The target is an antibiotic biosynthesis monooxygenase from Chitinolyticbacter, possibly one domain of a longer protein. The binder is a minibinder of 90 residues, built largely from helices.

Target sequence: MFSQIVQFRLLAATEVDHFEALIDEMIAWLRAQPGFAGYQLFRAGRDGIDLIHWHDEAGCRASLAAFIETRLAQVLMALCEPQCNSFFGACRRWNGGTSLLLRQD

Starting design: SEEEIEREIEEEIKKILKVARQIQVPEADELIFKIKFLKYYVEFQLEEVKKIGDEEERIRLLKEKLRALRRELRKLRRELRRIERRRRRR

Co-folded model of the target and the binder:
């Protein structure tokens, strides 16, 4: 499993419900991509972290390359502060039960 | 002027995006993702600041935002140089 993790901050003017509806659209797009394994969104006020899980690195990077060219990506990014942090990595250890965080199969 | 700084930022964004797209390695796509955040802020949210009617407040906010954008852009340029250097190493 390989994951993309992004830390972002919503603009003060961004309506949270509008952002969440666009996230639903993004999730639908992600589910159509080869190797999509799951999505998690965490928010504390305007601060957010999302995690996109993939079966392997190749699927992750191919879908990223496609996503950044979509209109959906443009609209979502325009709702955020211009600074973001990102992390890409393999899941090296998992010690958890069935939860909302991650499904392995 | 603020207009000149904004134009410089827009030109630099175009330049680094073009270079990043030409590299064609996985790390370049990660950087393009970050560049897009900056690009769309300039295209959409900076325009909202320009609509402020009070000239003093408009200029103050533009200066603040443009300084922040220049700092972030320098960060992205450093990241691009690291990707280019890593591509060339053995």
């Amino acid at each position: 499993m390989f994951s993309q993790i992004v830390q972002f901050r919503l603009l003060a003017a961004t309506e949270v419900d509008h952002f969440e509806a666009l996230i639903d659209e993004m999730i639908a797009w992600l589910r159509a991509q080869p190797g999509f394994a799951g999505y998690q969104l965490f928010r504390a006020g305007r601060d957010g972290i999302d995690l996109i899980h993939w079966h392997d690195e190749a699927g992750c990077r191919a879908s990223l390359a496609a996503f950044i060219e979509t209109r959906l990506a443009q609209v979502l990014m325009a709702l955020c502060e211009p600074q973001c942090n990102s992390f890409f990595g393999a899941c090296r250890r998992w010690n958890g039960g069935t939860s909302l965080l991650l499904r392995q199969d | 002027s603020e207009e000149e700084i904004e134009r410089e930022i827009e030109e630099e964004i175009k330049k680094i995006l073009k270079v990043a797209r030409q590299i064609q390695v996985p790390e370049a796509d990660e950087l393009i993702f970050k560049i897009k955040f900056l690009k769309y802020y300039v295209e959409f949210q900076l325009e909202e600041v320009k609509k402020i009617g009070d000239e003093e407040e408009r200029i103050r906010l533009l200066k603040e935002k443009l300084r922040a954008l220049r700092r972030e852009l320098r960060k992205l340029r450093r990241e691009l140089r690291r990707i280019e250097r890593r591509r060339r190493r053995r």

Every structure and every outcome described here is computed by a structure prediction model, not measured in an experiment, so whether any of these designs really binds is unknown.

In the starting model, the binder lays its second helix across the target, with helices 1 and 3 adding contacts at the edges. The center of the interface is greasy. F33 of the binder sits among target residues V6, L64, I68, M77 and C84, while F37 covers M77, C80, P82 and C84. Further along the same helix, Y40 rests on Q74 and M77, Y41 on L11 and P82, and F44 on Q74 and A78. Q45 touches L11 and hydrogen-bonds through its side chain to the backbone of A78.

Charge frames this center. The binder's E30 forms a salt bridge with the target's R61 and also lies against F88, while R21 and K36 both pair with the target's E69. P26, near the start of helix 2, offers its backbone to R61 for a hydrogen bond. K34 lies against C84. From helix 3, L69 meets P82 and E72 meets Q83. This design is the first reference; an edited version replaces it only if it ranks better.

Round 1 makes the edit F37→Q/Y41→W, and the result is a far poorer predicted binder, so the reference stays. Before the edit, both aromatic rings cover P82, with F37 also reaching M77, C80 and C84, and Y41 reaching L11. Afterward the model no longer places the two proteins together reliably, so the new contacts can't be read. A likely reason is that glutamine puts a polar group where a greasy ring was, although this round alone can't separate the two changes.

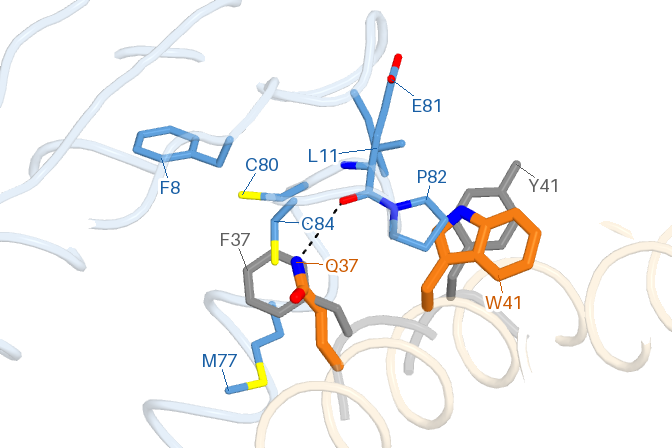
F37→Q/Y41→W near target residues L11, M77, C80, P82 and C84, with old side chains in gray, new ones in orange and the target in blue. Only one of the repeated predictions is pictured each time, with dashes for its possible hydrogen bonds; the text counts only contacts that most of the models share.

Round 2 tries E43→Y/K75→R. The calculation strongly disfavors it, and the reference is unchanged. E43, on helix 2, only grazes the target's Q74, and K75, on helix 3, has no lasting contact with the target. The edited complex has no dependable arrangement to inspect. With so little contact at either position beforehand, the interface doesn't explain the size of the drop, nor which change is responsible.

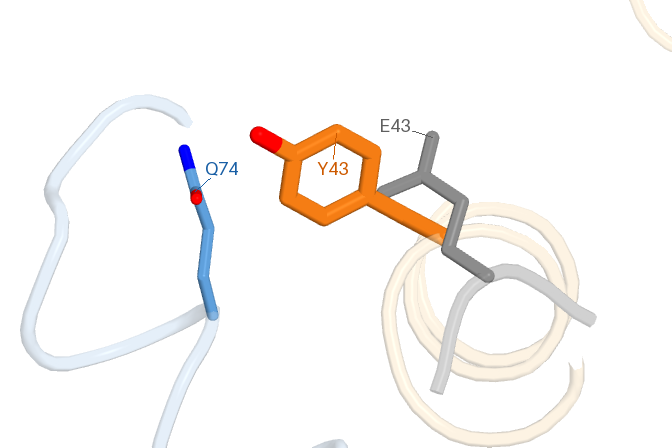
E43→Y on helix 2, beside target residue Q74.

Round 3 is P26→E/I32→W, which ranks worse than the reference and isn't carried forward. P26 loses its backbone hydrogen bond to R61, and the glutamate that replaces it finds no steady partner. I32, which had only brushed I68, becomes a tryptophan that lies firmly against it. Elsewhere, the salt bridge between the binder's R21 and the target's E69 disappears. The added aromatic contact apparently doesn't repay the lost polar ones, but the two changes remain entangled.

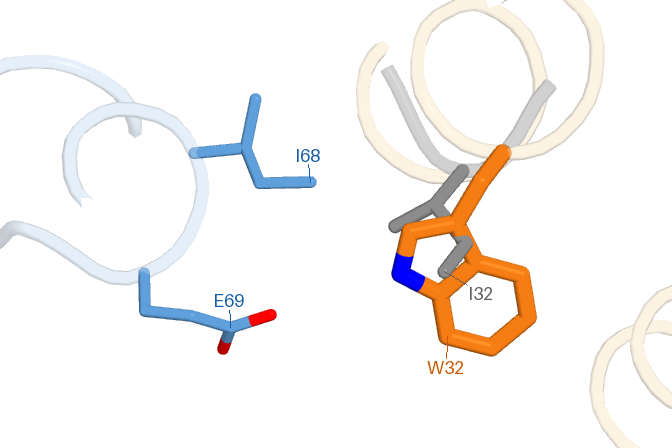
I32→W on helix 2, near target residues I68 and E69.

Round 4 makes a single edit, E30→P, and the modelled interaction becomes far weaker. The reference keeps its glutamate, which pairs with R61 and rests on F88. With proline there, the predicted complex is too uncertain to give trustworthy contacts. Proline carries no charge to answer R61, and it tends to disrupt a helix when placed inside one; either could contribute.

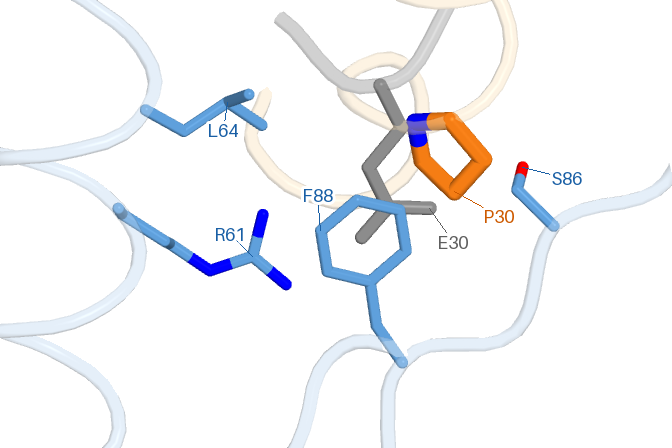
E30→P on helix 2, near target residues R61, L64, S86 and F88.

Round 5 combines I32→H/F33→A, and predicted binding is much weaker, leaving the reference in place. F33 is the ring that touches V6, L64, I68, M77 and C84, whereas I32 merely skims I68. No reliable pose emerges after the edit. Alanine is far smaller than phenylalanine and would probably leave much of that greasy surface uncovered, though histidine at position 32 may also play a part.

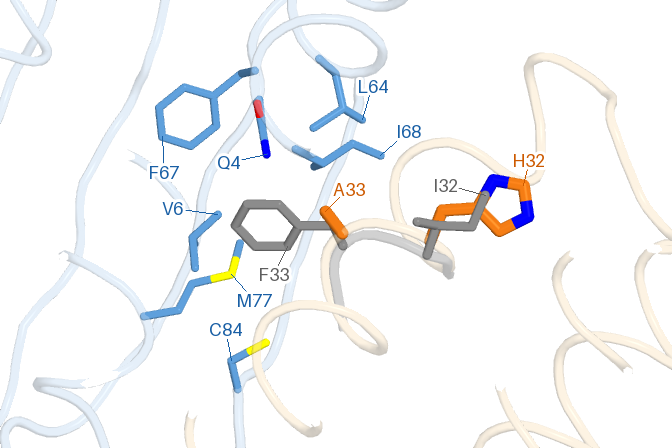
I32→H/F33→A laid onto the earlier design's pose, near target residues V6, L64, I68, M77 and C84.

Round 6 tests R21→K/Y41→W. This is a far better predicted binder, and it becomes the new reference. The tryptophan at 41 leaves L11 and settles against E81 and P82, while F33 picks up a contact with S86. At position 21, the salt bridge to E69 fades to a glancing touch in this model. The broader aromatic surface of tryptophan may suit P82, but the pair was changed together. Since Y41→W also appeared in round 1, its poor showing there more plausibly belongs to F37→Q.

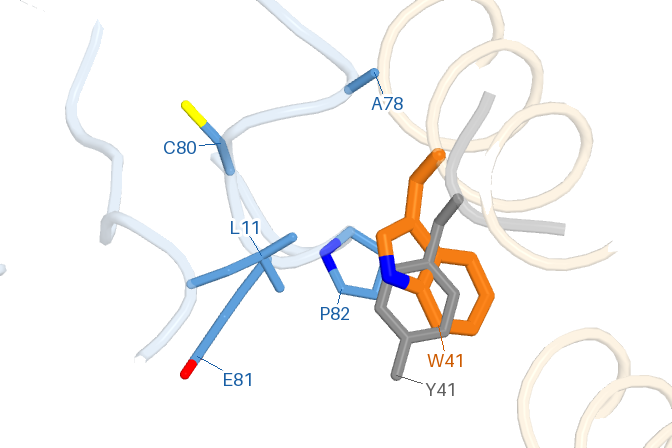
Y41→W on helix 2, near target residues L11, E81 and P82.

Round 7 applies P26→D/K34→L to this new reference, and it ranks far worse. The reference therefore stands. It has P26 hydrogen-bonding to R61 through its backbone and K34 lying against C84; in the edited version neither position can be placed with confidence. Leucine removes the positive charge at 34, and aspartate adds a negative one at 26, but the round doesn't show which matters more.

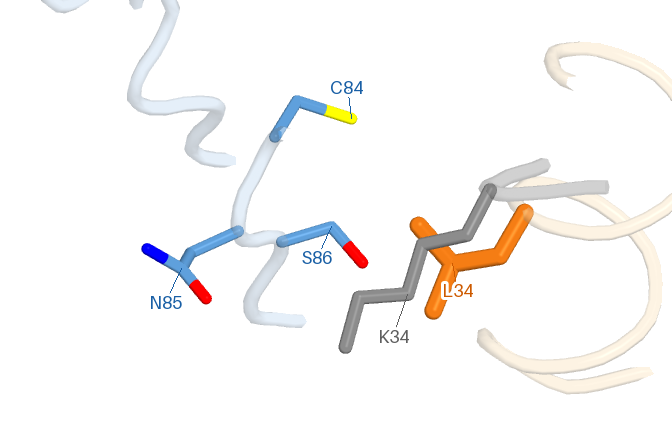
K34→L on helix 2, near target residues C84, N85 and S86.

Round 8 is F33→D/K34→M, and the calculation again disfavors it heavily, so nothing is carried forward. F33 now touches six target residues: V6, L64, I68, M77, C84 and S86. Its replacement leaves no credible docked arrangement. Aspartate is small and charged, a poor match for a mostly greasy patch, which probably accounts for at least part of the loss. The methionine at 34 can't be judged separately.

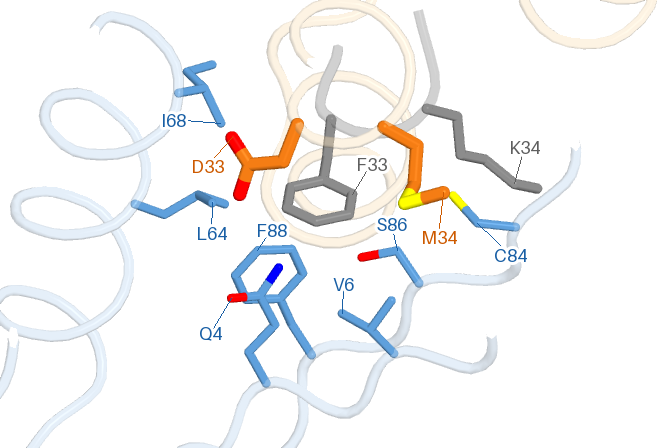
F33→D/K34→M laid onto the earlier design's pose, near target residues V6, L64, I68, C84 and S86.

Round 9 edits two edges at once, P26→Q/E72→H, and ranks about level with the reference, which is kept. Q26 preserves the backbone hydrogen bond to R61 and rests against the same residue. On helix 3, E72 gives up its hydrogen bond to Q83, but H72 lies against both P82 and Q83. The overall contact pattern is largely maintained, which fits the flat result.

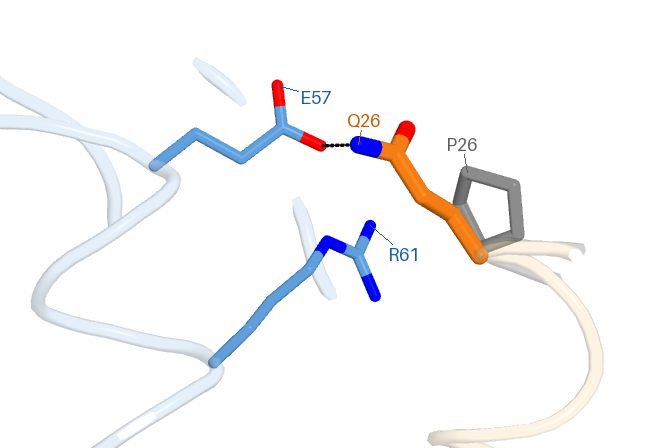
P26→Q near the start of helix 2, beside target residues E57 and R61.

Round 10 changes Q45→N, shortening one side chain, and the edited design is a far poorer predicted binder. The reference keeps Q45, which in its current pose just grazes L11. Asparagine loses even that touch. So slight a contact is a weak explanation for so large a drop, and the cause remains open.

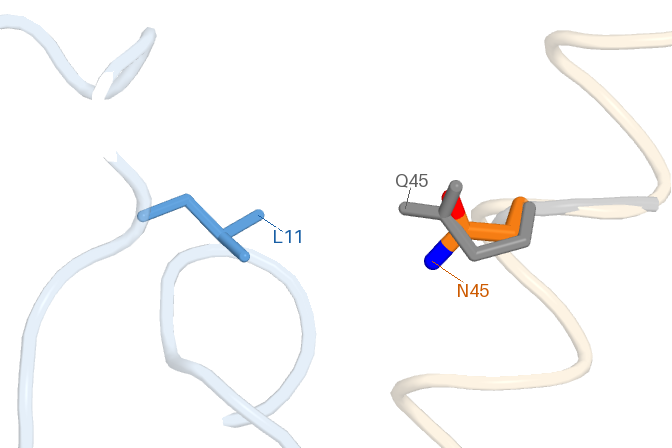
Q45→N on helix 2, near target residue L11.

Round 11 makes the edit K36→E, and the modelled interaction gets much weaker. The reference retains its lysine, which forms a salt bridge with E69 and lies along I68. The glutamate version has no pose firm enough to interpret. The inference is simple: a negative side chain now faces the target's negative E69, so attraction is likely replaced by repulsion.

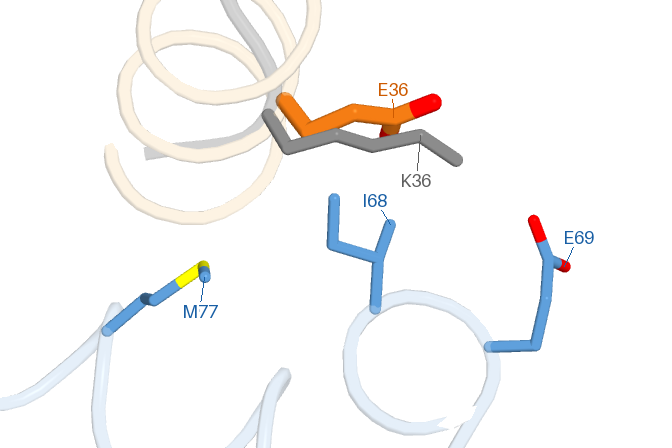
K36→E on helix 2, near target residues I68, E69 and M77.

Round 12 returns to the same position with K36→Y. Here predicted binding is stronger, and the edited design becomes the reference. The salt bridge to E69 is gone, but Y36 hydrogen-bonds to that residue and lies against both it and I68. Nearby, F37 gains a contact with F8. Tyrosine probably suits this spot because it offers a ring to the greasy neighbor and a hydroxyl to the acidic one.

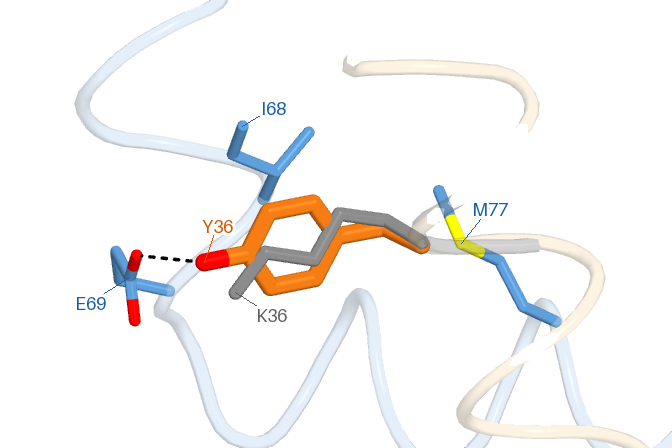
K36→Y on helix 2, near target residues I68, E69 and M77.

Round 13 tries Q45→M against the updated reference, and the design ranks worse, so Q45 remains. As with asparagine, the faint touch on L11 vanishes and no steady contact replaces it. Methionine is similar in length to glutamine but lacks its amide, so lost polarity might contribute. The contacts themselves are too sparse to settle the matter.

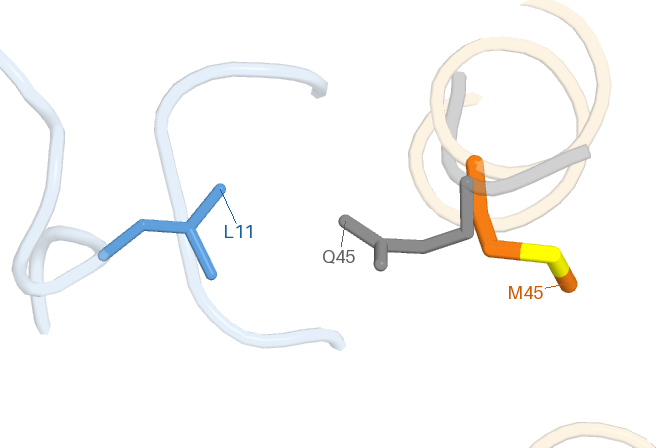
Q45→M on helix 2, near target residue L11.

Round 14 pairs K34→E/K75→L. It is a poorer predicted binder, and the reference holds. At first sight the local picture improves: E34 still touches C84, and its side chain adds hydrogen bonds to both the backbone and the side chain of S86. E30 gains a hydrogen bond to S86 through its own backbone. Yet E30's side chain lets go of the backbone of F88, F33 loses S86, and Y36 no longer lies against E69. The new polar contacts seemingly don't compensate for these shifts.

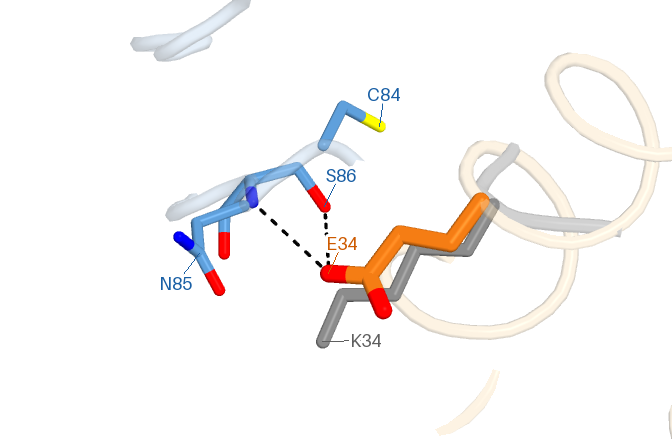
K34→E on helix 2, near target residues C84, N85 and S86.

Round 15 isolates one half of that pair, K75→L. Its rank is essentially the same as the reference's, which stays. Position 75 on helix 3 has no steady target contact before or after, in keeping with the small effect. E30 again loses its hydrogen bond to the backbone of F88, so that loss alone need not be costly. By comparison, K34→E looks like the likelier source of the decline in round 14.

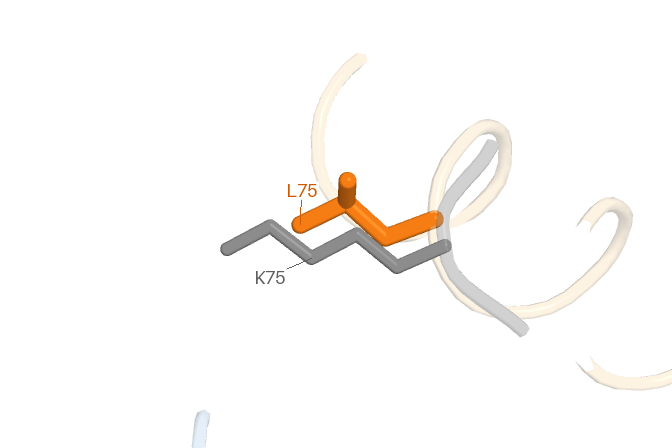
K75→L on helix 3, with no target residue close enough to be drawn.

Round 16 replaces K34→G, and the calculation disfavors it by a wide margin. The reference keeps lysine at 34. Its contact with C84 shrinks to a graze, and F37 loses F8, while L38 gains P82. Glycine has no side chain to fill the space and tends to loosen a helix, so the damage may come from the helix as well as from the missing contact.

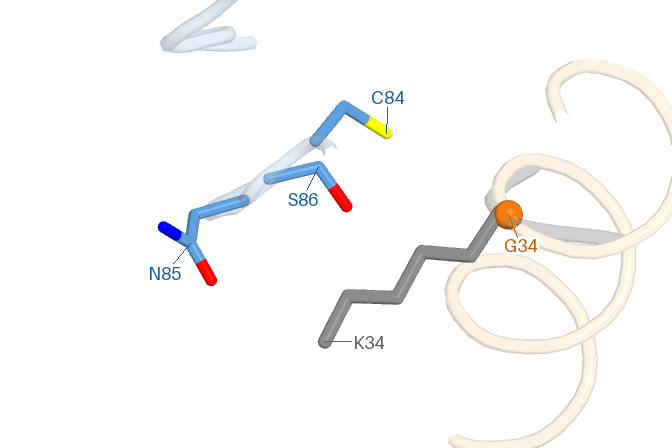
K34→G on helix 2, near target residues C84, N85 and S86.

Round 17 makes the edit D29→L, and predicted binding is far weaker; the reference is retained. In it, D29 forms a salt bridge with R61. The leucine instead lies against R61, L64 and F88, and the backbones of Q24 and V25 take over the hydrogen bond to R61 that P26's backbone had made. E30's backbone also gains S86, while F33 loses it. Even with more greasy contact, the edit removes a negative charge facing a positive residue, the most plausible reason for the loss.

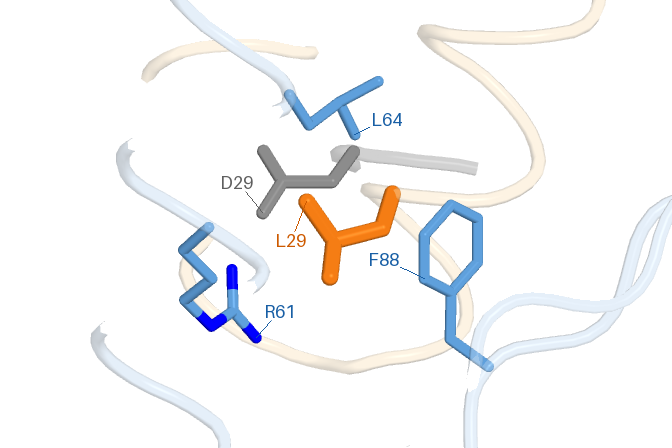
D29→L on helix 2, near target residues R61, L64 and F88.

Round 18 reverses an earlier change with K21→R, and the outcome is hardly different from the reference, which remains in place. In the current pose K21 forms a salt bridge with E69, and arginine makes the same one. Both side chains are positive, so their equivalence is unsurprising. It also hints that Y41→W supplied most of the gain in round 6, though the reference has changed since then.

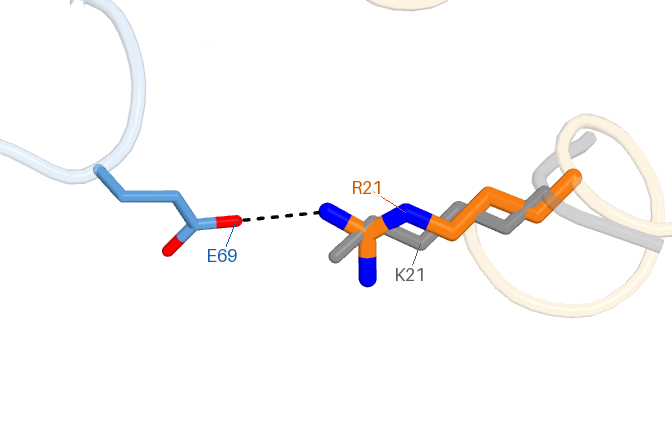
K21→R on helix 1, beside target residue E69.

Round 19 trims a ring with F37→L, and the edited design ranks worse, so F37 stays. Leucine keeps M77, P82 and C84 but loses F8 and C80. W41 gains L11, while E30 loses its hydrogen bond to the backbone of F88 and F33 loses S86. Leucine is still greasy, so the smaller, non-aromatic side chain probably covers this patch less fully.

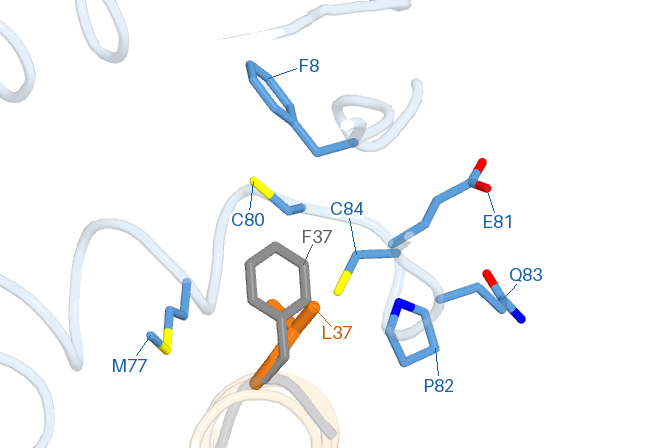
F37→L on helix 2, near target residues F8, M77, C80, P82 and C84.

The best design overall is therefore the reference from round 12: the starting design with R21→K/K36→Y/Y41→W. It is a far better predicted binder than the start.

Best design: SEEEIEREIEEEIKKILKVAKQIQVPEADELIFKIYFLKYWVEFQLEEVKKIGDEEERIRLLKEKLRALRRELRKLRRELRRIERRRRRR

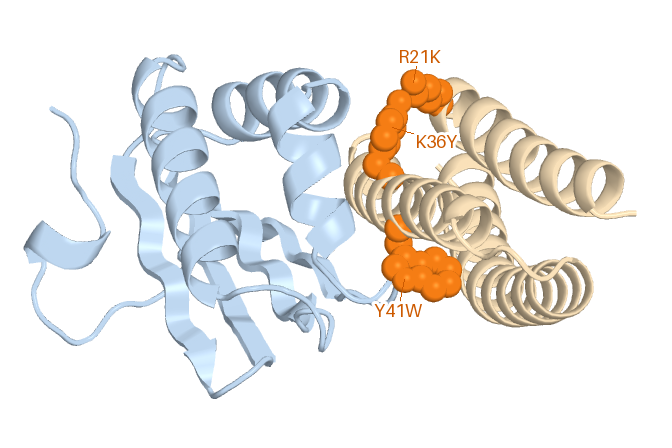
The whole complex, with the target in pale blue, the binder in pale orange, and the changed side chains K21, Y36 and W41 as orange spheres.

Taken together, the predictions favor a binder that presses a ring-rich helix onto the target's greasy patch and surrounds it with well-matched charges. Positions 33 and 37 carry the center. Phenylalanine is favored at 37 over the smaller leucine, and glutamine there came with a large predicted loss, though alongside another edit. At 33, alanine and aspartate were each tested only in pairs, but both pairs fell far behind, so a large greasy ring looks like the safer choice. Tryptophan at 41 appears to suit P82 and E81, with the caution that its gain arrived together with a lysine at 21.

Around that center, the target's R61 seems to want negative partners: D29 and E30 are both worth keeping, and proline at 30 is best avoided. The target's E69 is met well by a positive residue at 21, either lysine or arginine, and by tyrosine at 36, which is favored over lysine there; glutamate at 36 is strongly disfavored. Lysine is the best-supported choice at 34. Glycine fails clearly on its own, while leucine, methionine and glutamate did poorly in company with other edits.

Some positions teach caution. Glutamine at 45 outranks asparagine and methionine, even though its visible contacts barely say why. Position 75 tolerates leucine, and the paired change to glutamine at 26 and histidine at 72 costs little, so these edges look more forgiving. Tyrosine at 43, and tryptophan or histidine at 32, remain unresolved because each was tried only with another edit. The broader lesson is that new contacts don't guarantee a better prediction: several edits gained some and still ranked worse, so what an edit gives up deserves as much attention as what it adds.